Client: The site is a patch of leucines and methionines ringed by arginines, a lysine, histidines and aspartates. How does an antibody cover the greasy part while satisfying the charges around it?

Consultant: That is the problem posed by the antibiotic biosynthesis monooxygenase of Tessaracoccus antarcticus. All structures here, and every gain or loss in binding, are computed, with no measurement to confirm them.

Client: The target sequence is: MDHMGQRIMGVVTAHVAPEREEEFLAGIREILAGEKPDGFLRYEVLRGRDGLWLIHSVWRDREAMSALRAQGKTPAALMLLDRVGATHSHDLFTIEVST

The starting Fv, numbered sequentially along each chain, is: VH: EVQLVQSGAEVKKPGESLKISCKGSGYTFTDYYIGWVRQMPGKGLEWMGFIDPEESDTNYAPSFQGQVTISADKSISTAYLQWSSLKASDTAMYYCARSIYPYYPPNYASWGQGTLVTVSS VL: DIQMTQSPSSLSASVGDRVTITCRASQSYNIEVAWYQQKPGKAPKLLIYADDILKSGVPSRFSGSGSGTDFTLTISSLQPEDFATYYCQQSYGLQSTFGQGTKVEIK

Structure prediction before any mutation:
């Protein structure tokens, strides 16, 4: 039996006004240009229709994600979303199958 | 909609035990930490601690460590605050609150309505 | 133990006034500050987190600032509905502390 925790995907659903999209993307690129925390695997930012955006973050396991956030610093993505006035929601998923 | 619904007001005597509850709905309960905040009559807010409901890990403010027990039952999306022996000085309003972001301890964006606990001889 | 000293304990101001409330942390390393509003008989409401980030839905007349150990909530033009008690909250790691509160009364 594999004792490693399963990978976790964080999904942020956001609506960003057209006039704030350039600022949003610049902020995202700044976050991605920084050093990656231990256990962070990948990030995807998807543009949808009608101001919809998805942010996918993939983590090695729940423990890695929890330990980073237990440092007490506000997540950079949360600050950015509120700075640009985006409405947003957050969901976590366990990745059961991938290629 | 995110909701935290607390159990009703309590009137108790010193030395009695008490367990009050906070039921979360409208979100995945185990993804968010639940904090407890005390407000004594006419006084300010006091942070008591929080629980990670998934792991049942707790963190207490130093002044509350050993004075109360924070717990959760994730099968019914409920957090608890518990005293084994109440004191008159425990008379206060008690709020539960959910963190603003998954697995992130501070910054309480969603609050319960409060539970008034009155302890008098 | 980190403590937050909030001042003033109370103030009276007129509608339209600029109001400033301050908090001082007993330590300066790795802290973030949030601000809450509480009206009588109600649960607190988050206004500002991470020092200066305005929570969605909060009026833009509220702002936060600060550095080191000194943090400030400003209401740029006080409105009648701003009559309330305001609390700062600091956080570092897994610990948190509220200030003692500032009661704002409208003249």

The first trial combines VH Y101K and Y103E with VL A50L. How does it fare?

Consultant: Predicted binding is greatly reduced. In CDR-H3 of the starting template, Tyr101 lies against the target's Arg69, Pro75, Leu78 and His90, while Tyr103 touches Met65 and Leu92 and hydrogen-bonds to Arg62. VL Ala50 meets target Thr74 and Met79. The variant has no reliable pose, but charges plausibly make poor substitutes for rings on these largely nonpolar surfaces.

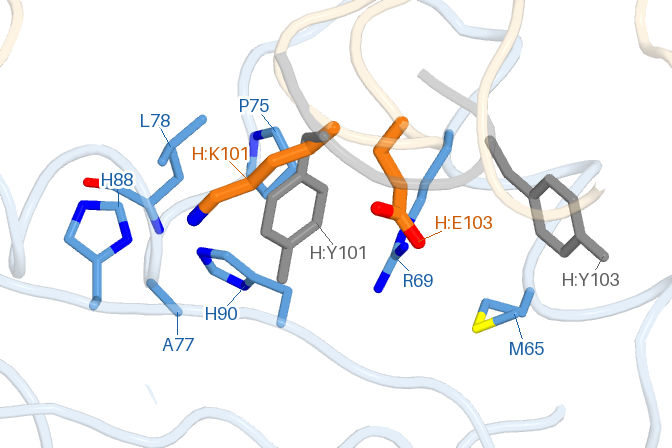
VH Y101K and Y103E overlaid on the template's pose near target Met65, Leu78 and His90, with old side chains gray, new ones orange and target residues blue. These views use one predicted model apiece and draw its polar contacts as dashes; the text counts only contacts that most of the models share.

Client: What about VH Y104D with VL L94F?

Consultant: It is inferior by the score. VH Tyr104 covers the target's Lys73 to Pro75 loop and hydrogen-bonds to Gly72 and Thr74, while VL Leu94 touches target Ala70. Aspartate would give up the ring's surface, though the pose is too uncertain to show which mutation matters.

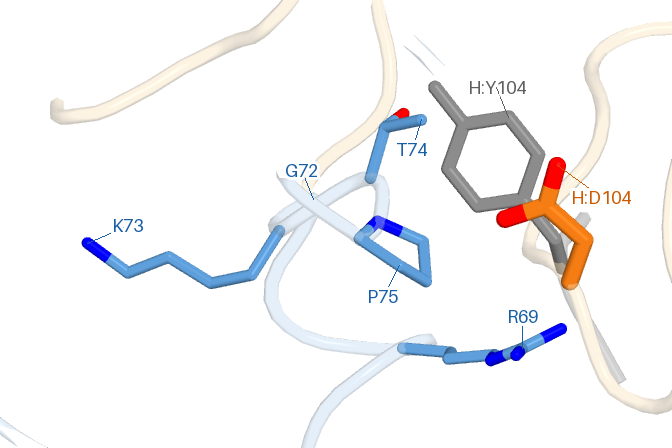
VH Y104D beside target Gly72, Lys73, Thr74 and Pro75.

Client: And two tyrosines in VL, N30Y and L94Y?

Consultant: Predicted binding is reduced. The original side chains touch target Lys73 and Ala70, respectively. Rings may be too bulky there, but no dependable pose emerges to check that.

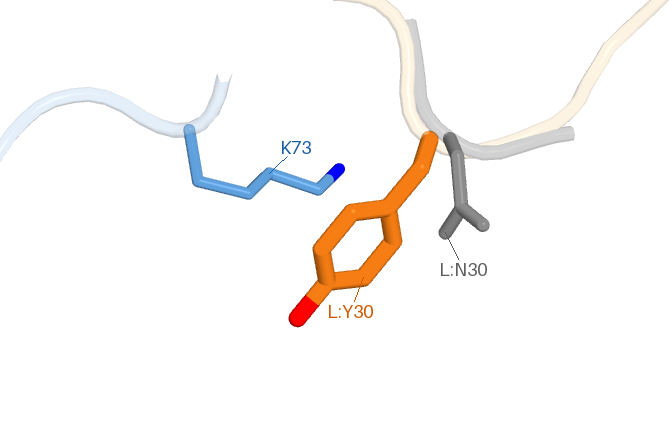
VL N30Y overlaid on the template's pose beside target Lys73.

Client: Next come VH Y33E, Y101W and Y104F.

Consultant: This trio is superior by the score and becomes the template. In CDR-H1, Tyr33 only grazes target Ser66, whereas Glu33 forms a salt bridge with Arg69. Trp101 leaves Arg69 and extends to the target's Val12 and Leu81, which suits its larger ring system. Phe104 gives up the tyrosine's hydrogen bonds but rests on target Thr74, Pro75 and Leu78. This trial alone cannot divide the credit.

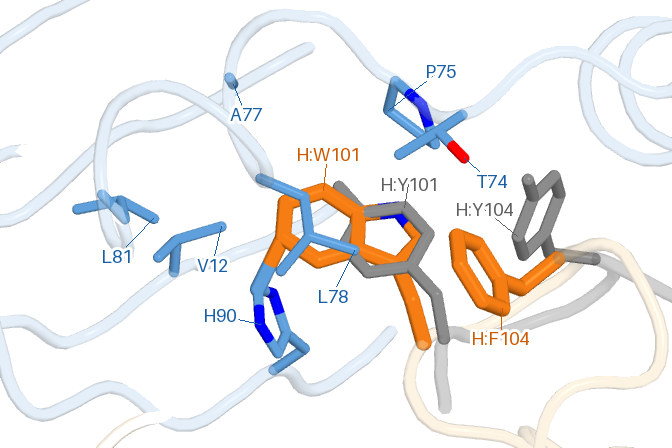
VH Y101W and Y104F among target Val12, Thr74, Pro75, Leu78 and Leu81.

Client: What if only VH W101Y is reverted?

Consultant: Predicted binding is reduced, so tryptophan earns its place. Tyrosine gains hydrogen bonds to target Asp82 and His88 but loses Val12, Pro75 and Leu81. Nonpolar coverage appears to be worth more here than those polar bonds.

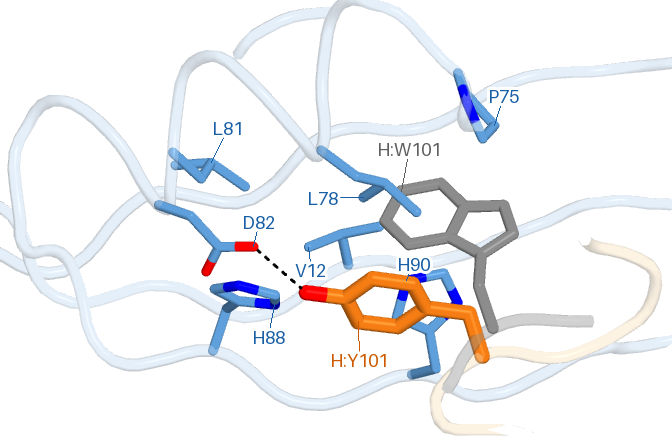
VH W101Y with target Val12, Leu81, Asp82 and His88.

Client: How does VH E55L do, in CDR-H2?

Consultant: Predicted binding is essentially unchanged, and the template stays. Glutamate skims target Arg62, and leucine skims Glu63 and Ser66, so the position seems peripheral.

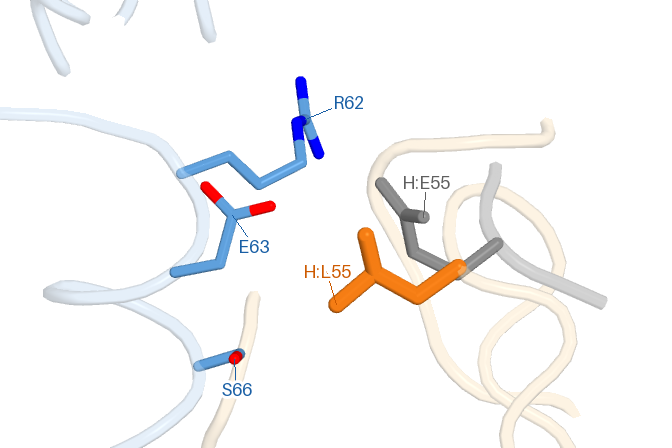
VH E55L near target Arg62, Glu63 and Ser66.

Client: And VH D31G, in CDR-H1?

Consultant: That is inferior by the score. Asp31 sits near the target's like-charged Asp91, but it also touches Leu92 and hydrogen-bonds to its backbone. Glycine makes no lasting contact, and VH Glu33 and Phe50 lose their packing against target Arg69. The anchoring probably outweighs the repulsion.

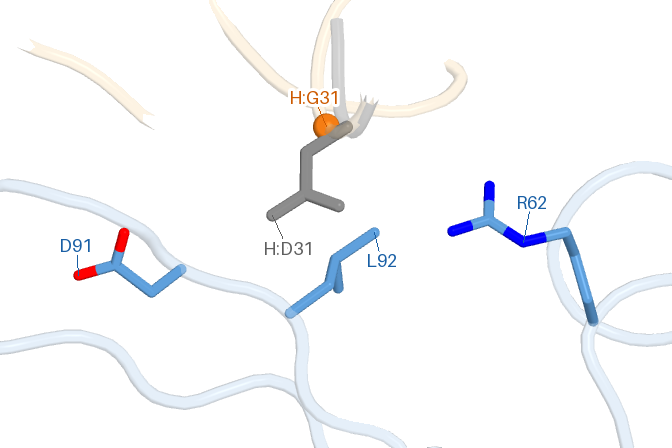
VH D31G near target Asp91 and Leu92.

Client: Suppose the tryptophan moves, with VH E33W and W101Y.

Consultant: Predicted binding is sharply reduced, and no trustworthy pose is found. The pair removes both the acid facing target Arg69 and the ring that reaches Val12 and Leu81. The loss exceeds that of W101Y alone, suggesting that tryptophan is a poor replacement for Glu33.

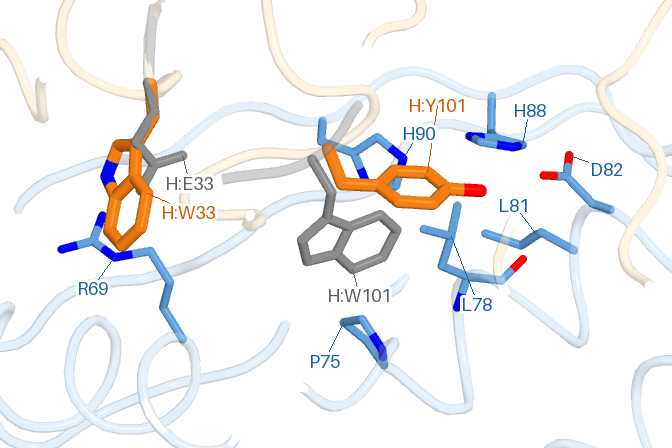
VH E33W and W101Y overlaid on the template's pose near target Arg69, Leu78 and Leu81.

Client: What does VL N30D do, in CDR-L1?

Consultant: Predicted binding is improved, and this is the new template. Asparagine hardly meets target Lys73, whereas aspartate forms a salt bridge and a backbone hydrogen bond with it. The two side chains are nearly the same size, so charge is the likely reason.

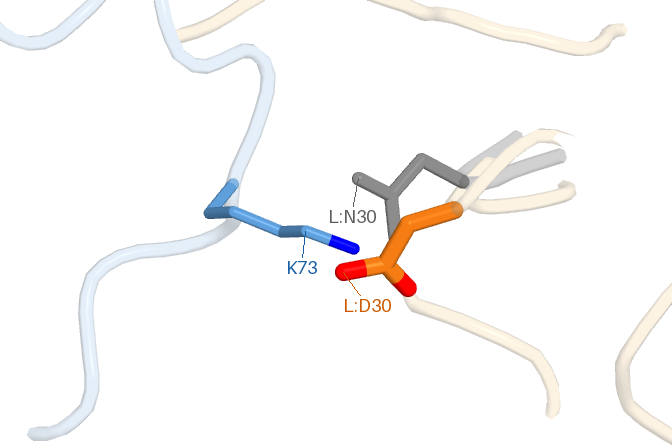
VL N30D beside target Lys73.

Client: Then VH P102R with VL L94A?

Consultant: The pair is inferior by the score. VH Pro102 rests on target His90 and Leu92. Arginine loses His90 and brings positive charge near Arg62, whose hydrogen bond with VH Tyr103 disappears. VL Ala94 keeps target Arg69 but loses Ala70. Repulsion is a plausible cause, although either mutation could contribute.

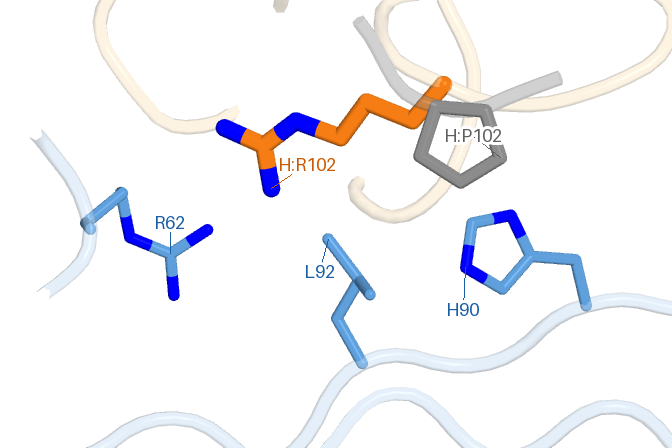
VH P102R with target Arg62, His90 and Leu92.

Client: How about VL I53Q, in CDR-L2?

Consultant: Predicted binding is reduced. Isoleucine lies against target Met79 and Arg83, and glutamine keeps only Met79. A branched hydrocarbon probably fits this helix face better than a flexible amide.

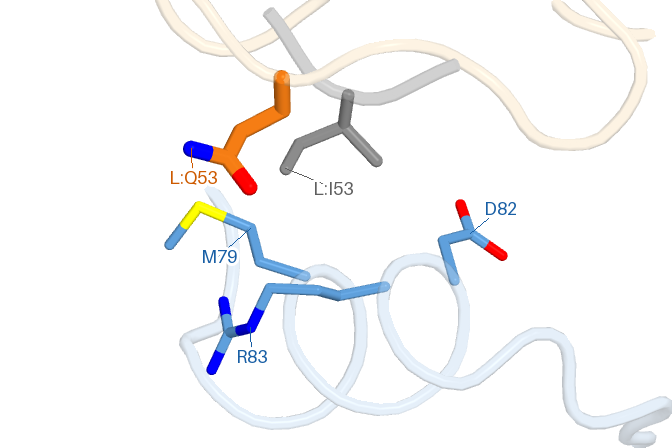
VL I53Q near target Met79, Asp82 and Arg83.

Client: And VH W101N together with Y103W?

Consultant: By the score, it is inferior. Trp103 reaches new target residues, including Leu68 and Pro75, but lacks the hydrogen bond to Arg62. Asn101 retains only Leu78 and His90. A large ring at 103 apparently does not make up for what the pair removes.

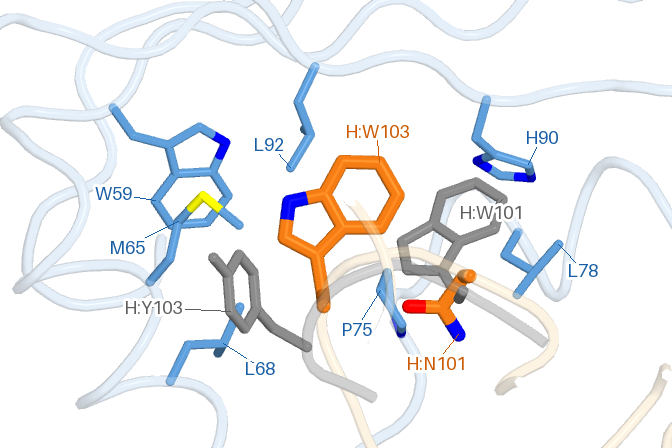
VH W101N and Y103W among target Met65, Leu68, Pro75, Leu78 and His90.

Client: What if both tyrosines return, through VH E33Y and W101Y?

Consultant: Predicted binding is greatly reduced. Tyr33 merely brushes target Ser66, so the Arg69 salt bridge is gone, and Tyr101 again misses Val12, Pro75 and Leu81. The drop is larger than for W101Y alone on the earlier template, which supports a contribution from Glu33.

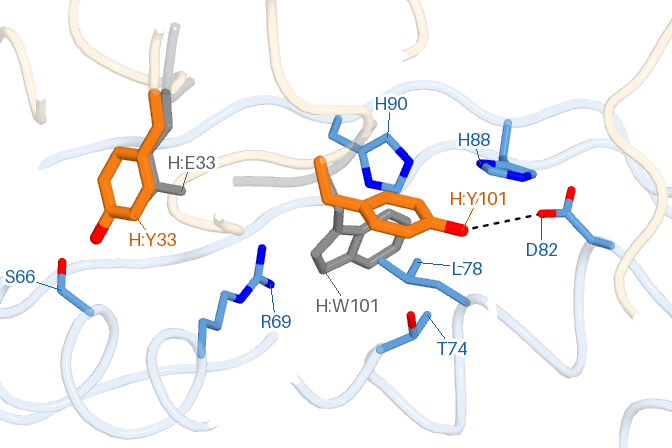
VH E33Y and W101Y with target Ser66, Arg69, Leu78 and Asp82.

Client: Next are VH T28S and Y32D, both in CDR-H1.

Consultant: They are superior by the score, and both enter the template. Tyr32 hydrogen-bonds to the backbone of target His90, while Asp32 packs against that histidine and hydrogen-bonds to its side chain, a natural partner for a carboxylate. Ser28 just grazes target Asp91, where threonine has no stable contact. Asp32 looks the likelier contributor, but neither is tested alone.

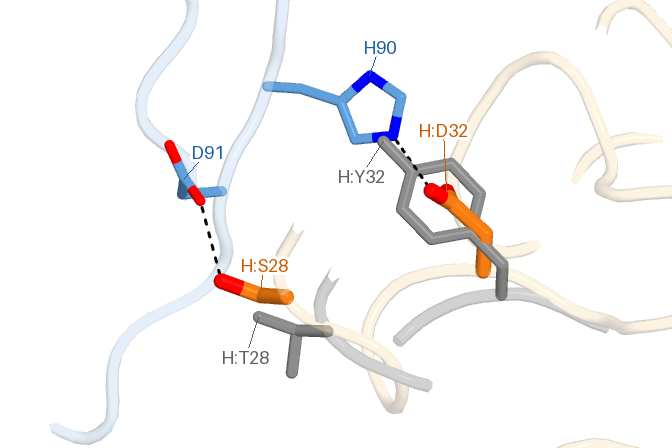
VH T28S and Y32D near target His90 and Asp91.

Client: What of VH E55D and P106G with VL D51A?

Consultant: Predicted binding is reduced. VH residue 55 skims target Arg62 either way, Gly106 newly brushes Arg69, and VL residue 51 stays out of contact. The pose shifts, however: VH Asp52 gains a salt bridge to Arg62, while VH Asp31 loses its bond to target Leu92. Removing proline may loosen CDR-H3, but the local contacts offer no clear explanation.

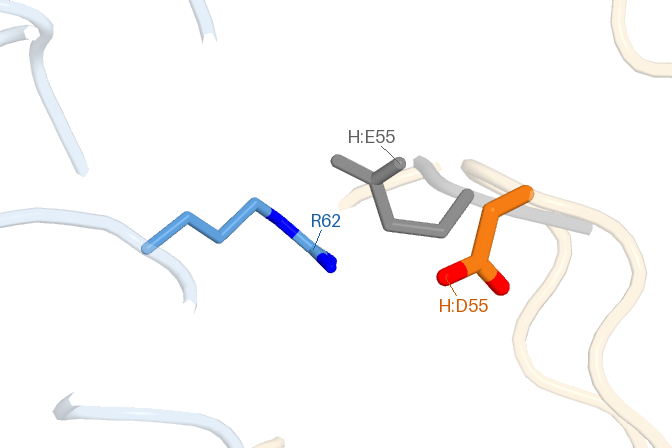
VH E55D beside target Arg62.

Client: And VH I100V and P106G with VL S96T?

Consultant: Predicted binding is about unchanged, so the template is kept. The pose shifts, with VH residue 100 trading target Leu78 for His90. Gly106 grazes Arg69, and VL residue 96 remains out of contact. New salt bridges from VH Asp52 and Glu55 to target Arg62 may offset VH Asp32 losing His90. Evidently P106G is not always costly.

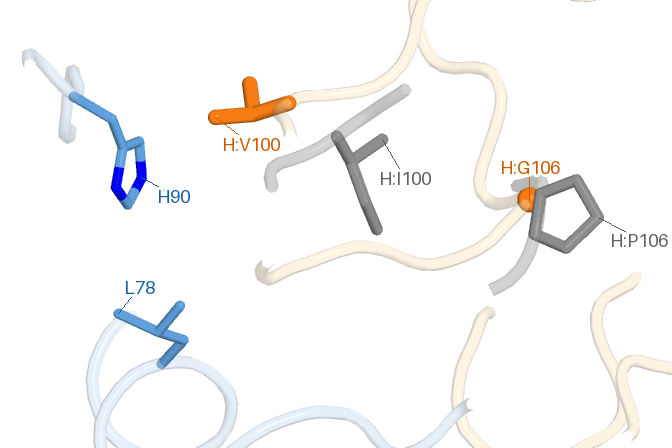
VH I100V and P106G with target Leu78 and His90.

Client: What about VH I100V with VL L94H?

Consultant: It is far inferior by the score. VH Val100 loses target Leu78 and scarcely reaches His90, while VL His94 touches Ala70 as well as Arg69. These contacts do not account for so large a drop. Valine is tolerated in the previous trial, which casts some suspicion on histidine.

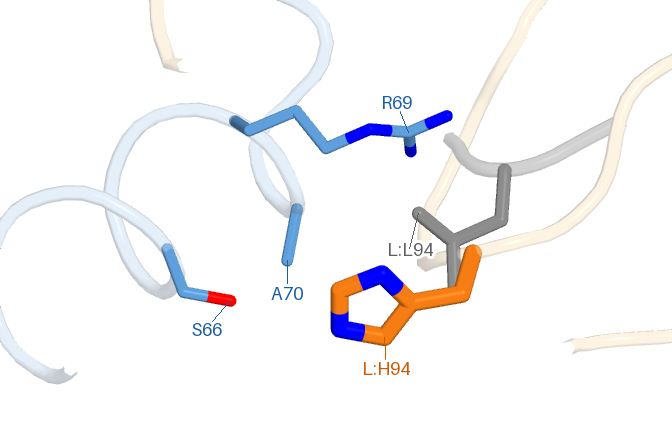
VL L94H near target Ser66, Arg69 and Ala70.

Client: Which design comes out best overall?

Consultant: The template carrying VH T28S, Y32D, Y33E, Y101W and Y104F with VL N30D. Its predicted binding is greatly improved over the start, and its modelled interface is moderately confident.

Its sequence is: VH: EVQLVQSGAEVKKPGESLKISCKGSGYSFTDDEIGWVRQMPGKGLEWMGFIDPEESDTNYAPSFQGQVTISADKSISTAYLQWSSLKASDTAMYYCARSIWPYFPPNYASWGQGTLVTVSS VL: DIQMTQSPSSLSASVGDRVTITCRASQSYDIEVAWYQQKPGKAPKLLIYADDILKSGVPSRFSGSGSGTDFTLTISSLQPEDFATYYCQQSYGLQSTFGQGTKVEIK

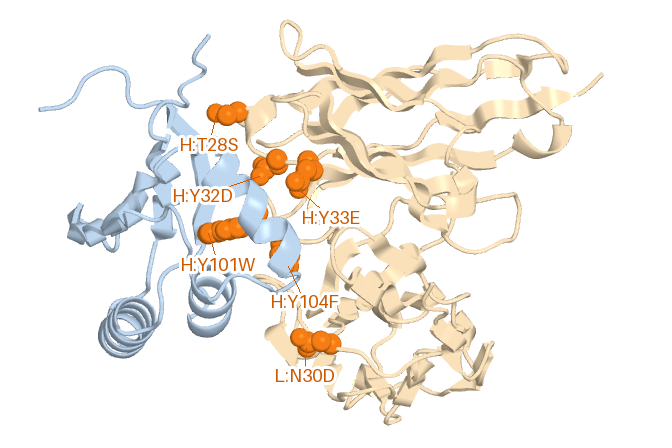
The final complex, with the target pale blue, the binder pale orange and side chains that differ from the start as orange spheres.

Client: So what does this target want from a binder?

Consultant: The predictions favor a nonpolar center with well-placed acids around it. Tryptophan at VH 101 covers target Val12, Pro75, Leu78 and Leu81, supported by VH Ile100 and Phe104, while VL Ile53 covers Met79. VH Tyr103 and VL Tyr49 combine packing with hydrogen bonds, to target Arg62 and Asp82 respectively. At the rim, VH Glu33 pairs with target Arg69, VL Asp30 with Lys73, VH Asp32 with His90, and VH Asp31 with the Leu92 backbone.

The predictions disfavor a smaller residue at VH 101, a ring at VH 33, glycine at VH 31 and glutamine at VL 53. With less certainty, since these mutations come only in combinations, they also argue against charges at VH 101 to 104 and against replacing VL Leu94.